# Nanobody mutants against a Desulfovibrionaceae STAS domain-containing protein

Target sequence: MRLSCPIDAADTASHGYTQIMSRIAITNRHGVLWARSDGPLGNPAALGLETAVLEAATIGRYAVSVLDLTQTPSIDSSGVGALVRLQTALATKGRRLILANPCPAVADELRLRDLHAFFQIAYDLHPDMDQEELLLASDL

Starting nanobody: QLQLVESGGGLVQAGGSMRLSCAASGTIFNYWMGWHRQAPGKQRELVAKILFTYTEYDDSVKGRFTISRDNTKNTVYLQMNSLKVEDTAVYYCAAKDAVESGKTYWGQGTQVTVSS

Predicted starting complex, target first:
């Protein structure tokens, strides 16, 4: 049985995100692509997220993309596979992916697979923070 | 069931170089591939691991050893340079699925002996 986190209603603030698909909201701030993943991260949503983020990062030529997991209560193997592929595709172009705000259940799934060092993980990130706050919180 | 076969071990003088190979019976695309070693009387220890382009090394081998992979041959390599007597060990190839999470597959090992 996979664990899941409760989603706090107070954590649903829009932070300037615009919904672009049923489970994907996106914005840009400070030259960074921000994507929020809504709901359990597994297929088919995981493939949609992977495709949308990679396309947006490529078209907009973002060196850094943040995947905001604040509204992601759980992840399964298909979700993990999507994140690994996304990270790898960005990395081959010299671009970075940050996984932001994973709840304990999501973070534990990554740790079980020895992926916690493979990904750059940061906490308390959101698009409304100013550039100095972002640099300090994300170790950019 | 993934099977791993190591090769390339043998006797080498200190300061020399050697390349180990690990051939897998199937795709290694989504696998953590790694090299471990076990010296006489010691516990098996991680030497290096690789997932796609991401690598990690034990501090004792950084700068001397390089792990790499060839997905078209389903093969992982360990290039060992500036070998020391303390590198003498049986070297084991290991594979663990990074996406599905599961057991680690092990090869039979290949002996590396570094003489002074």
């Amino acid at each position: 049985m996979r664990l899941s986190c409760p989603i706090d209603a107070a954590d649903t603030a829009s932070h300037g995100y615009t919904q672009i698909m049923s489970r994907i909201a996106i914005t840009n701030r400070h030259g960074v692509l921000w994507a929020r993943s809504d709901g359990p991260l597994g297929n088919p949503a995981a493939l949609g997220l992977e495709t949308a983020v990679l396309e947006a990062a490529t078209i907009g030529r973002y060196a850094v993309s943040v995947l905001d997991l604040t509204q992601t209560p759980s992840i399964d193997s298909s979700g993990v596979g999507a994140l690994v592929r996304l990270q790898t595709a960005l990395a081959t172009k010299g671009r970075r992916l940050i996984l932001a705000n994973p709840c304990p259940a999501v973070a534990d799934e990554l740790r079980l697979r020895d992926l916690h060092a493979f990904f750059q993980i940061a906490y308390d990130l959101h698009p409304d923070m100013d550039q100095e706050e972002l640099l300090l919180a994300s170790d950019l | 069931q993934l099977q791993l076969v190591e090769s390339g071990g043998g006797l080498v003088q200190a300061g020399g170089s050697m390349r180990l190979s690990c051939a897998a019976s199937g795709t290694i695309f989504n696998y953590w591939m790694g090299w471990h070693r076990q010296a006489p009387g010691k516990q098996r220890e991680l030497v290096a691991k690789i997932l796609f382009t991401y690598t990690e090394y034990d501090d004792s081998v950084k700068g001397r050893f390089t792990i790499s992979r060839d997905n078209t041959k389903n093969t992982v390599y360990l290039q060992m340079n500036s070998l020391k007597v303390e590198d003498t060990a049986v070297y084991y190839c290991a594979a663990k699925d990074a996406v599905e999470s599961g057991k680690t597959y092990w090869g039979q090992g290949t002996q590396v002996t570094v003489s002074s």

The site on the target combines helical residues (Ser77, Val80, Gly81, Val84, Arg85, Thr88, Ala91, Thr92, Arg113) with loop residues (Asp114, Leu115, Ala117, Phe118). Numbering is sequential along each chain, not by an antibody scheme.

However plausible, all structures and binding effects here are computed, not measured. Each mutant is made from and compared with the parent, the best design so far.

## E56F

Binder Glu56 in CDR2 only grazes target Ala117. Predicted binding by the E56F mutant trails that of the parent. The mutant cannot be placed reliably on the target, so contacts offer no explanation.

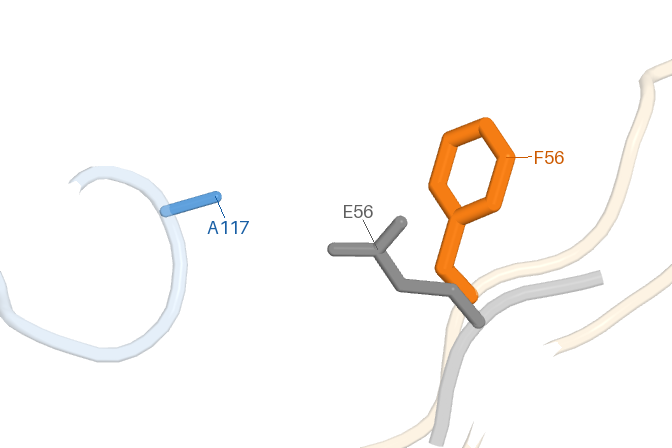
E56F beside target Ala117, with the old side chain gray, the new one orange and the target blue. Each close-up shows one of several predicted models, with close polar atoms joined by dashes; only those that persist from model to model count as bonds in the text.

## A98W

Binder Ala98 in CDR3 lightly meets target Val80, Arg113 and Leu115. There is reason to expect that A98W makes binding weaker. No dependable complex emerges; the indole may be too large for the space.

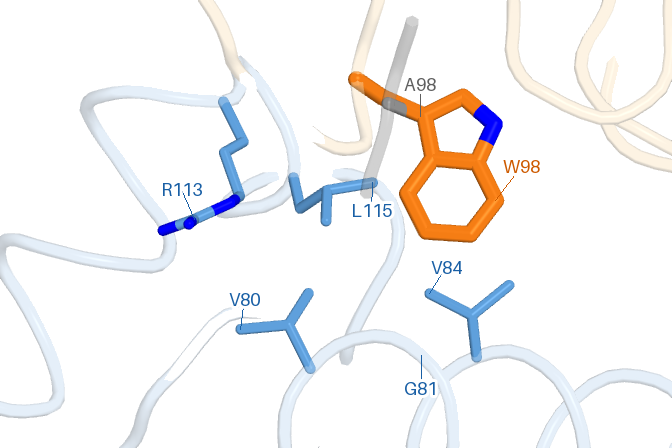
A98W among target Val80, Gly81, Val84, Arg113 and Leu115.

## L51F/V99F

Binder Leu51 rests against target Phe118. Binder Val99 lies against target Ser77 and Gly81, its backbone hydrogen bonding to Ser77 and Arg113. For L51F/V99F, predicted binding is lower. The bound arrangement is uncertain, and either ring, or both, could crowd the interface.

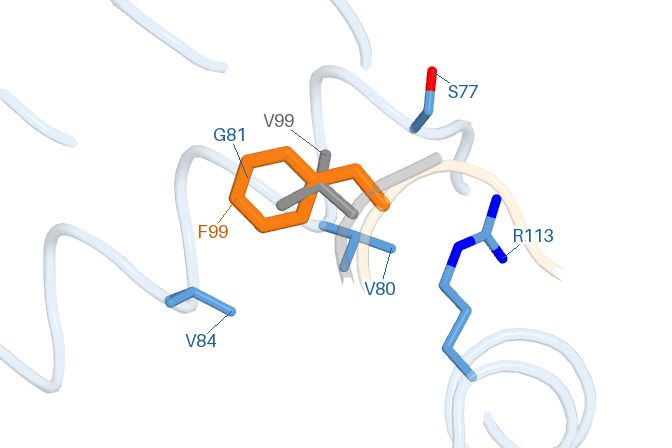
V99F with target Ser77, Val80, Gly81, Val84 and Arg113.

## N30D

The binder is changed by N30D in CDR1, where Asn30 has no lasting target contact. What follows for predicted binding is enhancement, and this mutant becomes the parent. Asp30 makes no steady contact either, leaving the gain unexplained.

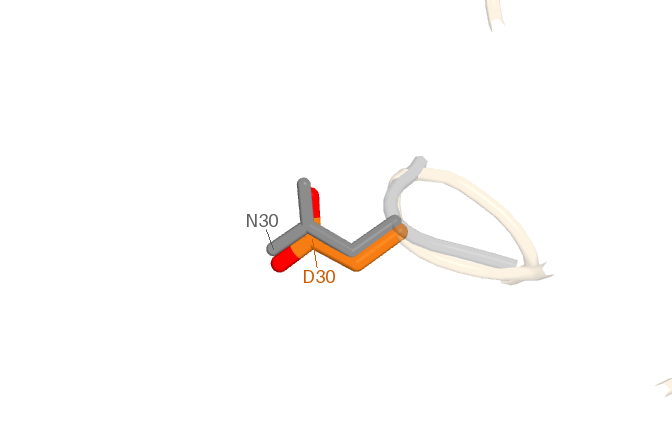
N30D, with no target residue near enough to draw.

## W32L

Binder Trp32 in CDR1 hydrogen bonds to the backbone of target Arg113 and covers target Asp114, Leu115 and Phe118. Our model suggests that W32L greatly hinders recognition. No reliable pose remains, probably because leucine has neither the indole's hydrogen bond donor nor its broad face.

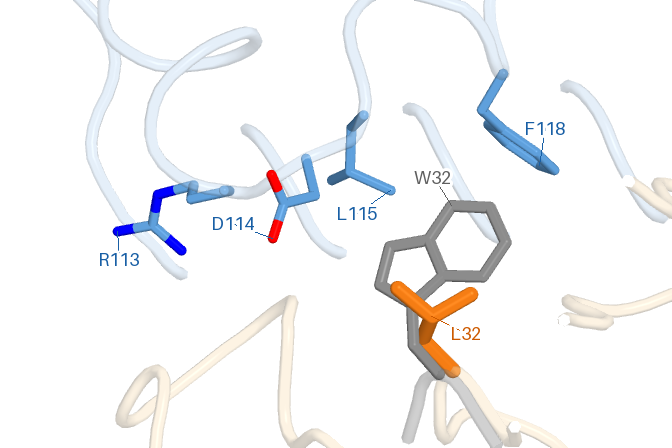
W32L beside target Arg113, Asp114, Leu115 and Phe118.

## Y54V

Binder Tyr54 in CDR2 leans on target Phe118. Modelled engagement by the Y54V mutant wanes sharply. Its placement is unresolved; valine is plausibly too short to replace a contact between aromatic residues.

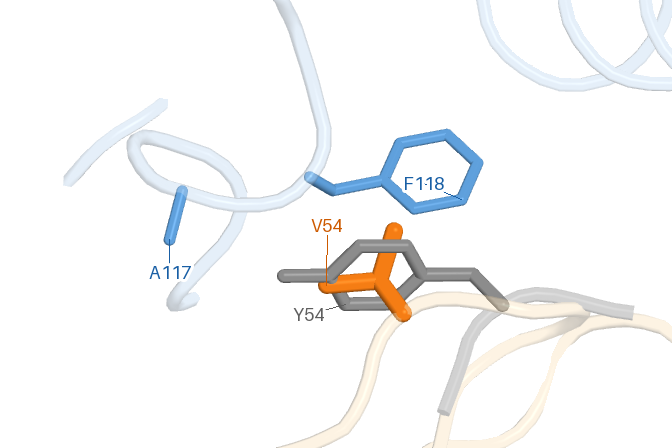
Y54V near target Ala117 and Phe118.

## A98S

Binder Ala98 sits just within reach of target Val80, Arg113 and Leu115. Predicted binding by the A98S mutant falls far behind that of the parent. No trustworthy complex results. A hydroxyl may be costly to bury here, and with tryptophan also disfavored, the position seems to suit a small, nonpolar side chain.

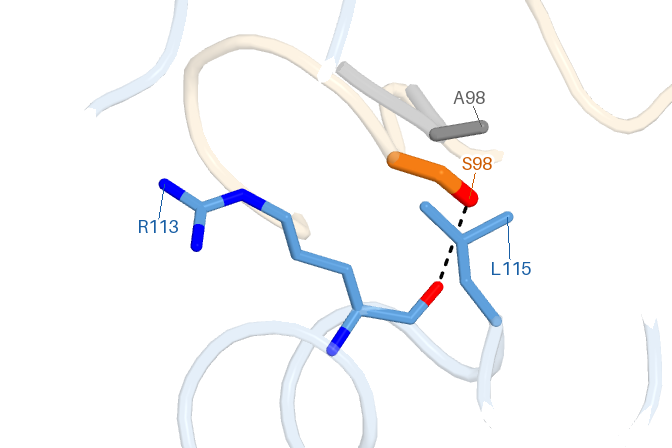
A98S next to target Arg113 and Leu115.

## F52N

Binder Phe52 in CDR2 lies across target Val84 and Thr88. F52N is expected to make binding much stronger, and it joins N30D in the parent.

Asn52 stays against target Thr88 and adds a hydrogen bond to it. Elsewhere, binder Tyr54 gains contact with target Ala117, while binder Lys96 loses its salt bridge to target Asp114. A compact amide likely suits the threonine hydroxyl better than a phenyl ring does.

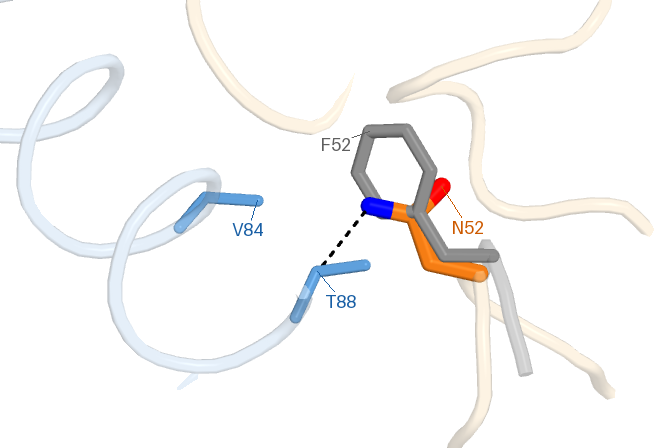
F52N facing target Val84 and Thr88.

## N52I

Binder Asn52 touches and hydrogen bonds to target Thr88. For N52I, computed binding is lower. Ile52 contacts target Thr88 and Phe118 but lacks the hydrogen bond. Both nonpolar residues rank below asparagine, suggesting that polar pairing matters more here than added hydrophobic contact.

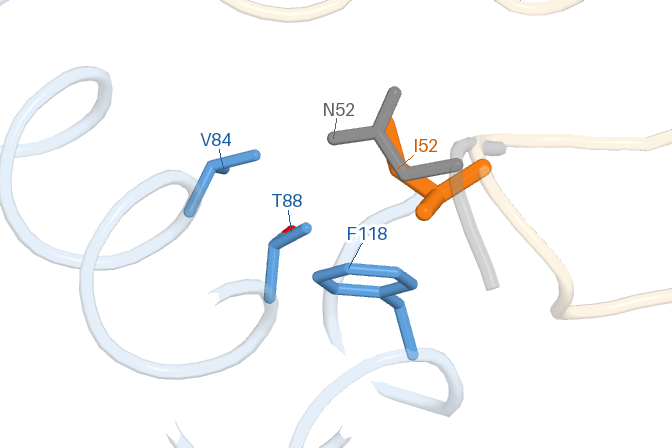
N52I with target Val84, Thr88 and Phe118.

## T53N/E100G

The binder is changed by T53N/E100G. Its Thr53 skims target Thr88, Ala91 and Thr92, and its Glu100 brushes target Ser77. The predicted consequence is impaired binding.

Asn53 hydrogen bonds to target Thr92, Gly100 grazes target Ser77 and Arg113, and binder Lys96 regains its salt bridge to target Asp114. These contacts do not explain the loss. Glycine might loosen CDR3, but this mutant cannot separate the replacements.

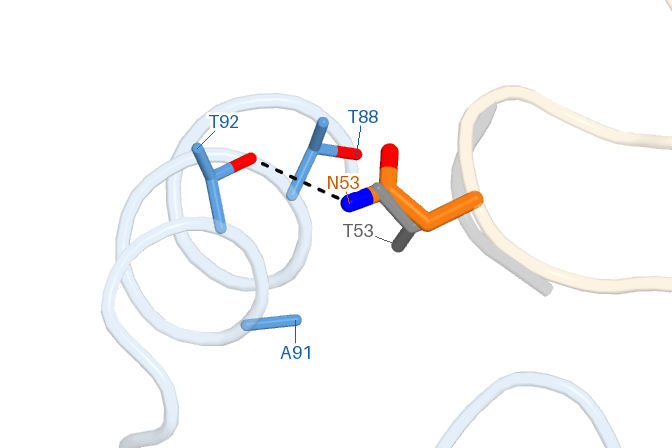
T53N beside target Thr88, Ala91 and Thr92.

## L51R

Binder Leu51 in CDR2 makes a nonpolar contact with target Phe118. Our model suggests that L51R severely hinders recognition. No convincing pose is found, and a long, charged side chain probably fits poorly on this largely hydrophobic patch.

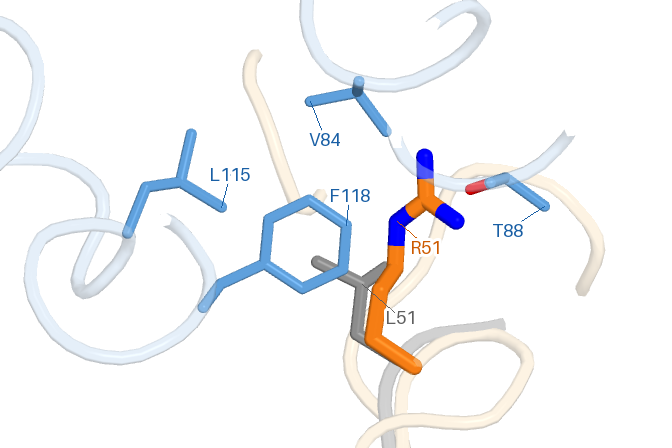
L51R laid onto the parent's pose, with target Val84, Thr88, Leu115 and Phe118.

## F29Y

Binder Phe29 in CDR1 has marginal contact with target Thr88. Predicted engagement by the F29Y mutant persists about unchanged, and the parent stays. Tyr29 is equally peripheral, which may be why its hydroxyl adds little. The salt bridge from binder Lys96 to target Asp114 returns without evident benefit.

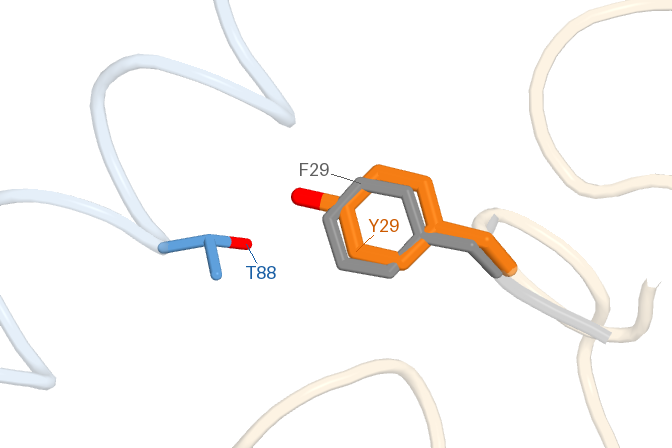
F29Y near target Thr88.

## S101P/K103P

In the binder's CDR3, Ser101 brushes target Leu112 and Arg113, while Lys103 has no steady partner on the target. Predicted binding by the S101P/K103P mutant surpasses that of the parent, and both replacements are carried forward.

Pro101 settles against target Arg113, whereas Pro103 makes no lasting contact. Closer packing or a stiffer loop could account for the gain, though neither proline can be credited alone.

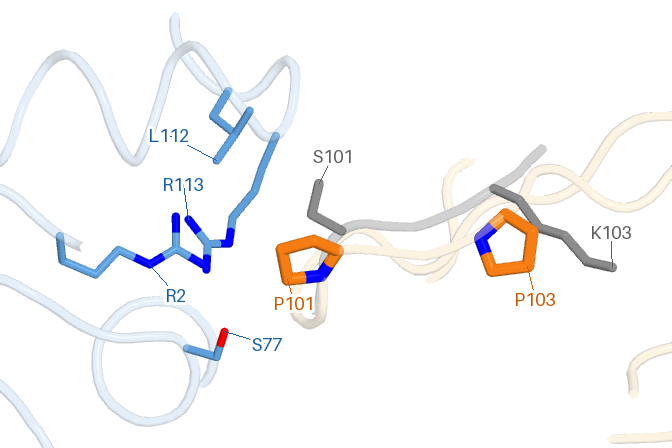
S101P/K103P with target Arg2, Ser77, Leu112 and Arg113.

## E100N

Binder Glu100 only just reaches target Ser77. There is reason to expect that E100N makes binding neither stronger nor weaker, so the parent stays. Asn100 keeps the same faint contact, suggesting that the negative charge is dispensable.

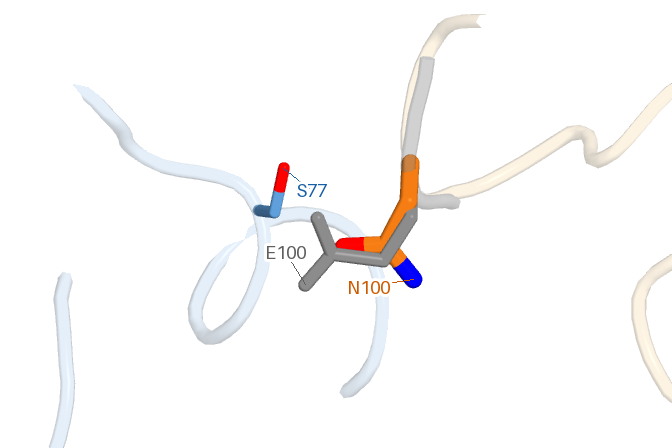
E100N near target Ser77.

## T53N

Binder Thr53 lies at the fringe of target Thr88, Ala91 and Thr92. For T53N alone, predicted binding is about steady, and the replacement is not kept.

Asn53 hydrogen bonds to target Thr92, but binder Tyr54 loses contact with target Ala117, perhaps an even trade. This points toward E100G as the liability in T53N/E100G, although the parent has since changed.

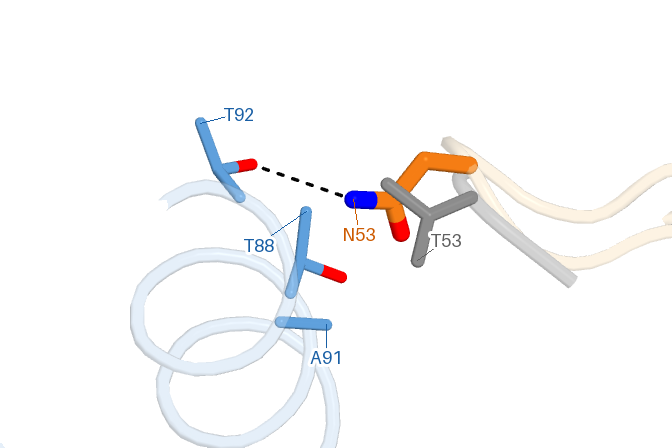
T53N facing target Thr88, Ala91 and Thr92.

## V99W

The binder is changed by V99W, where Val99 nestles against target Ser77 and Gly81 and makes backbone hydrogen bonds to target Ser77 and Arg113. What follows for predicted binding is severe impairment. The complex is no longer well defined. A large ring may push the CDR3 backbone away from its partners, which would also fit L51F/V99F.

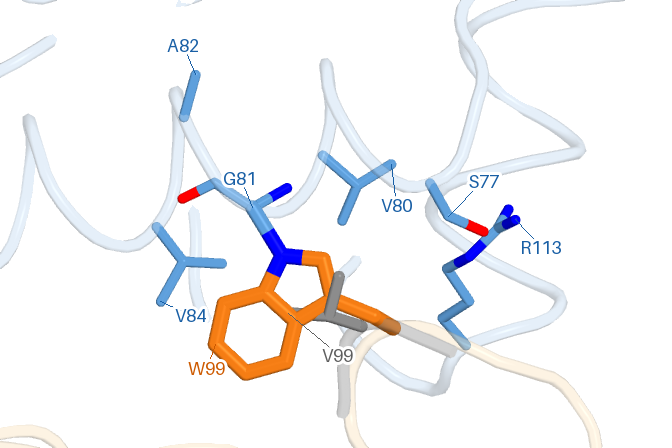
V99W among target Ser77, Val80, Gly81, Ala82, Val84 and Arg113.

## N30D/F52N/S101P/K103P

The best design of the series carries these replacements and is predicted to bind far better than the start.

Final sequence: QLQLVESGGGLVQAGGSMRLSCAASGTIFDYWMGWHRQAPGKQRELVAKILNTYTEYDDSVKGRFTISRDNTKNTVYLQMNSLKVEDTAVYYCAAKDAVEPGPTYWGQGTQVTVSS

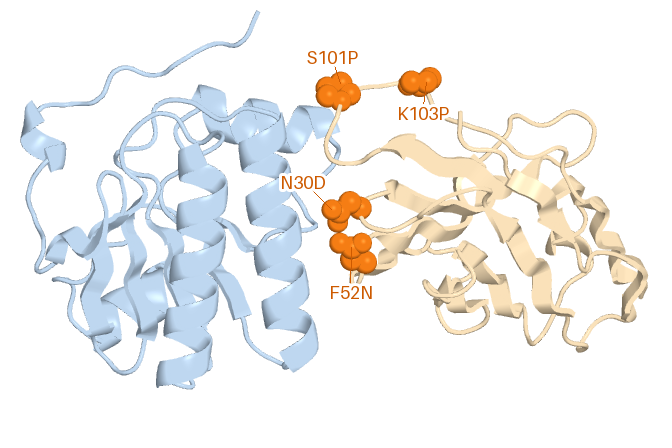
The whole final complex, target pale blue and binder pale orange, with side chains that differ from the start as orange spheres.

## What this target wants from a binder

The final interface is modelled with confidence. Along the target's loop, the predictions favor aromatic and nonpolar binder residues: Trp32 over target Asp114 and Leu115, hydrogen bonded to the Arg113 backbone; Leu51 against target Phe118; and Tyr54 against target Ala117 and Phe118. Opposite target Thr88, they favor a compact hydrogen bonding residue, Asn52.

In the binder's CDR3, they favor a small, nonpolar Ala98 and a modestly sized Val99, whose backbone bonds to target Ser77 and Arg113. Pro101 and Pro103 are favored as a pair. Binder Asp30 in CDR1 helps without steady contact. Target Asp114 finally pairs with binder Lys49, so the bridge from binder Lys96 appears optional.

The predictions disfavor bulk at binder positions 98 and 99, serine at 98, arginine at 51, phenylalanine at 56, and smaller aliphatic residues in place of Trp32 or Tyr54. An extra hydrogen bond or salt bridge does not by itself ensure better predicted binding.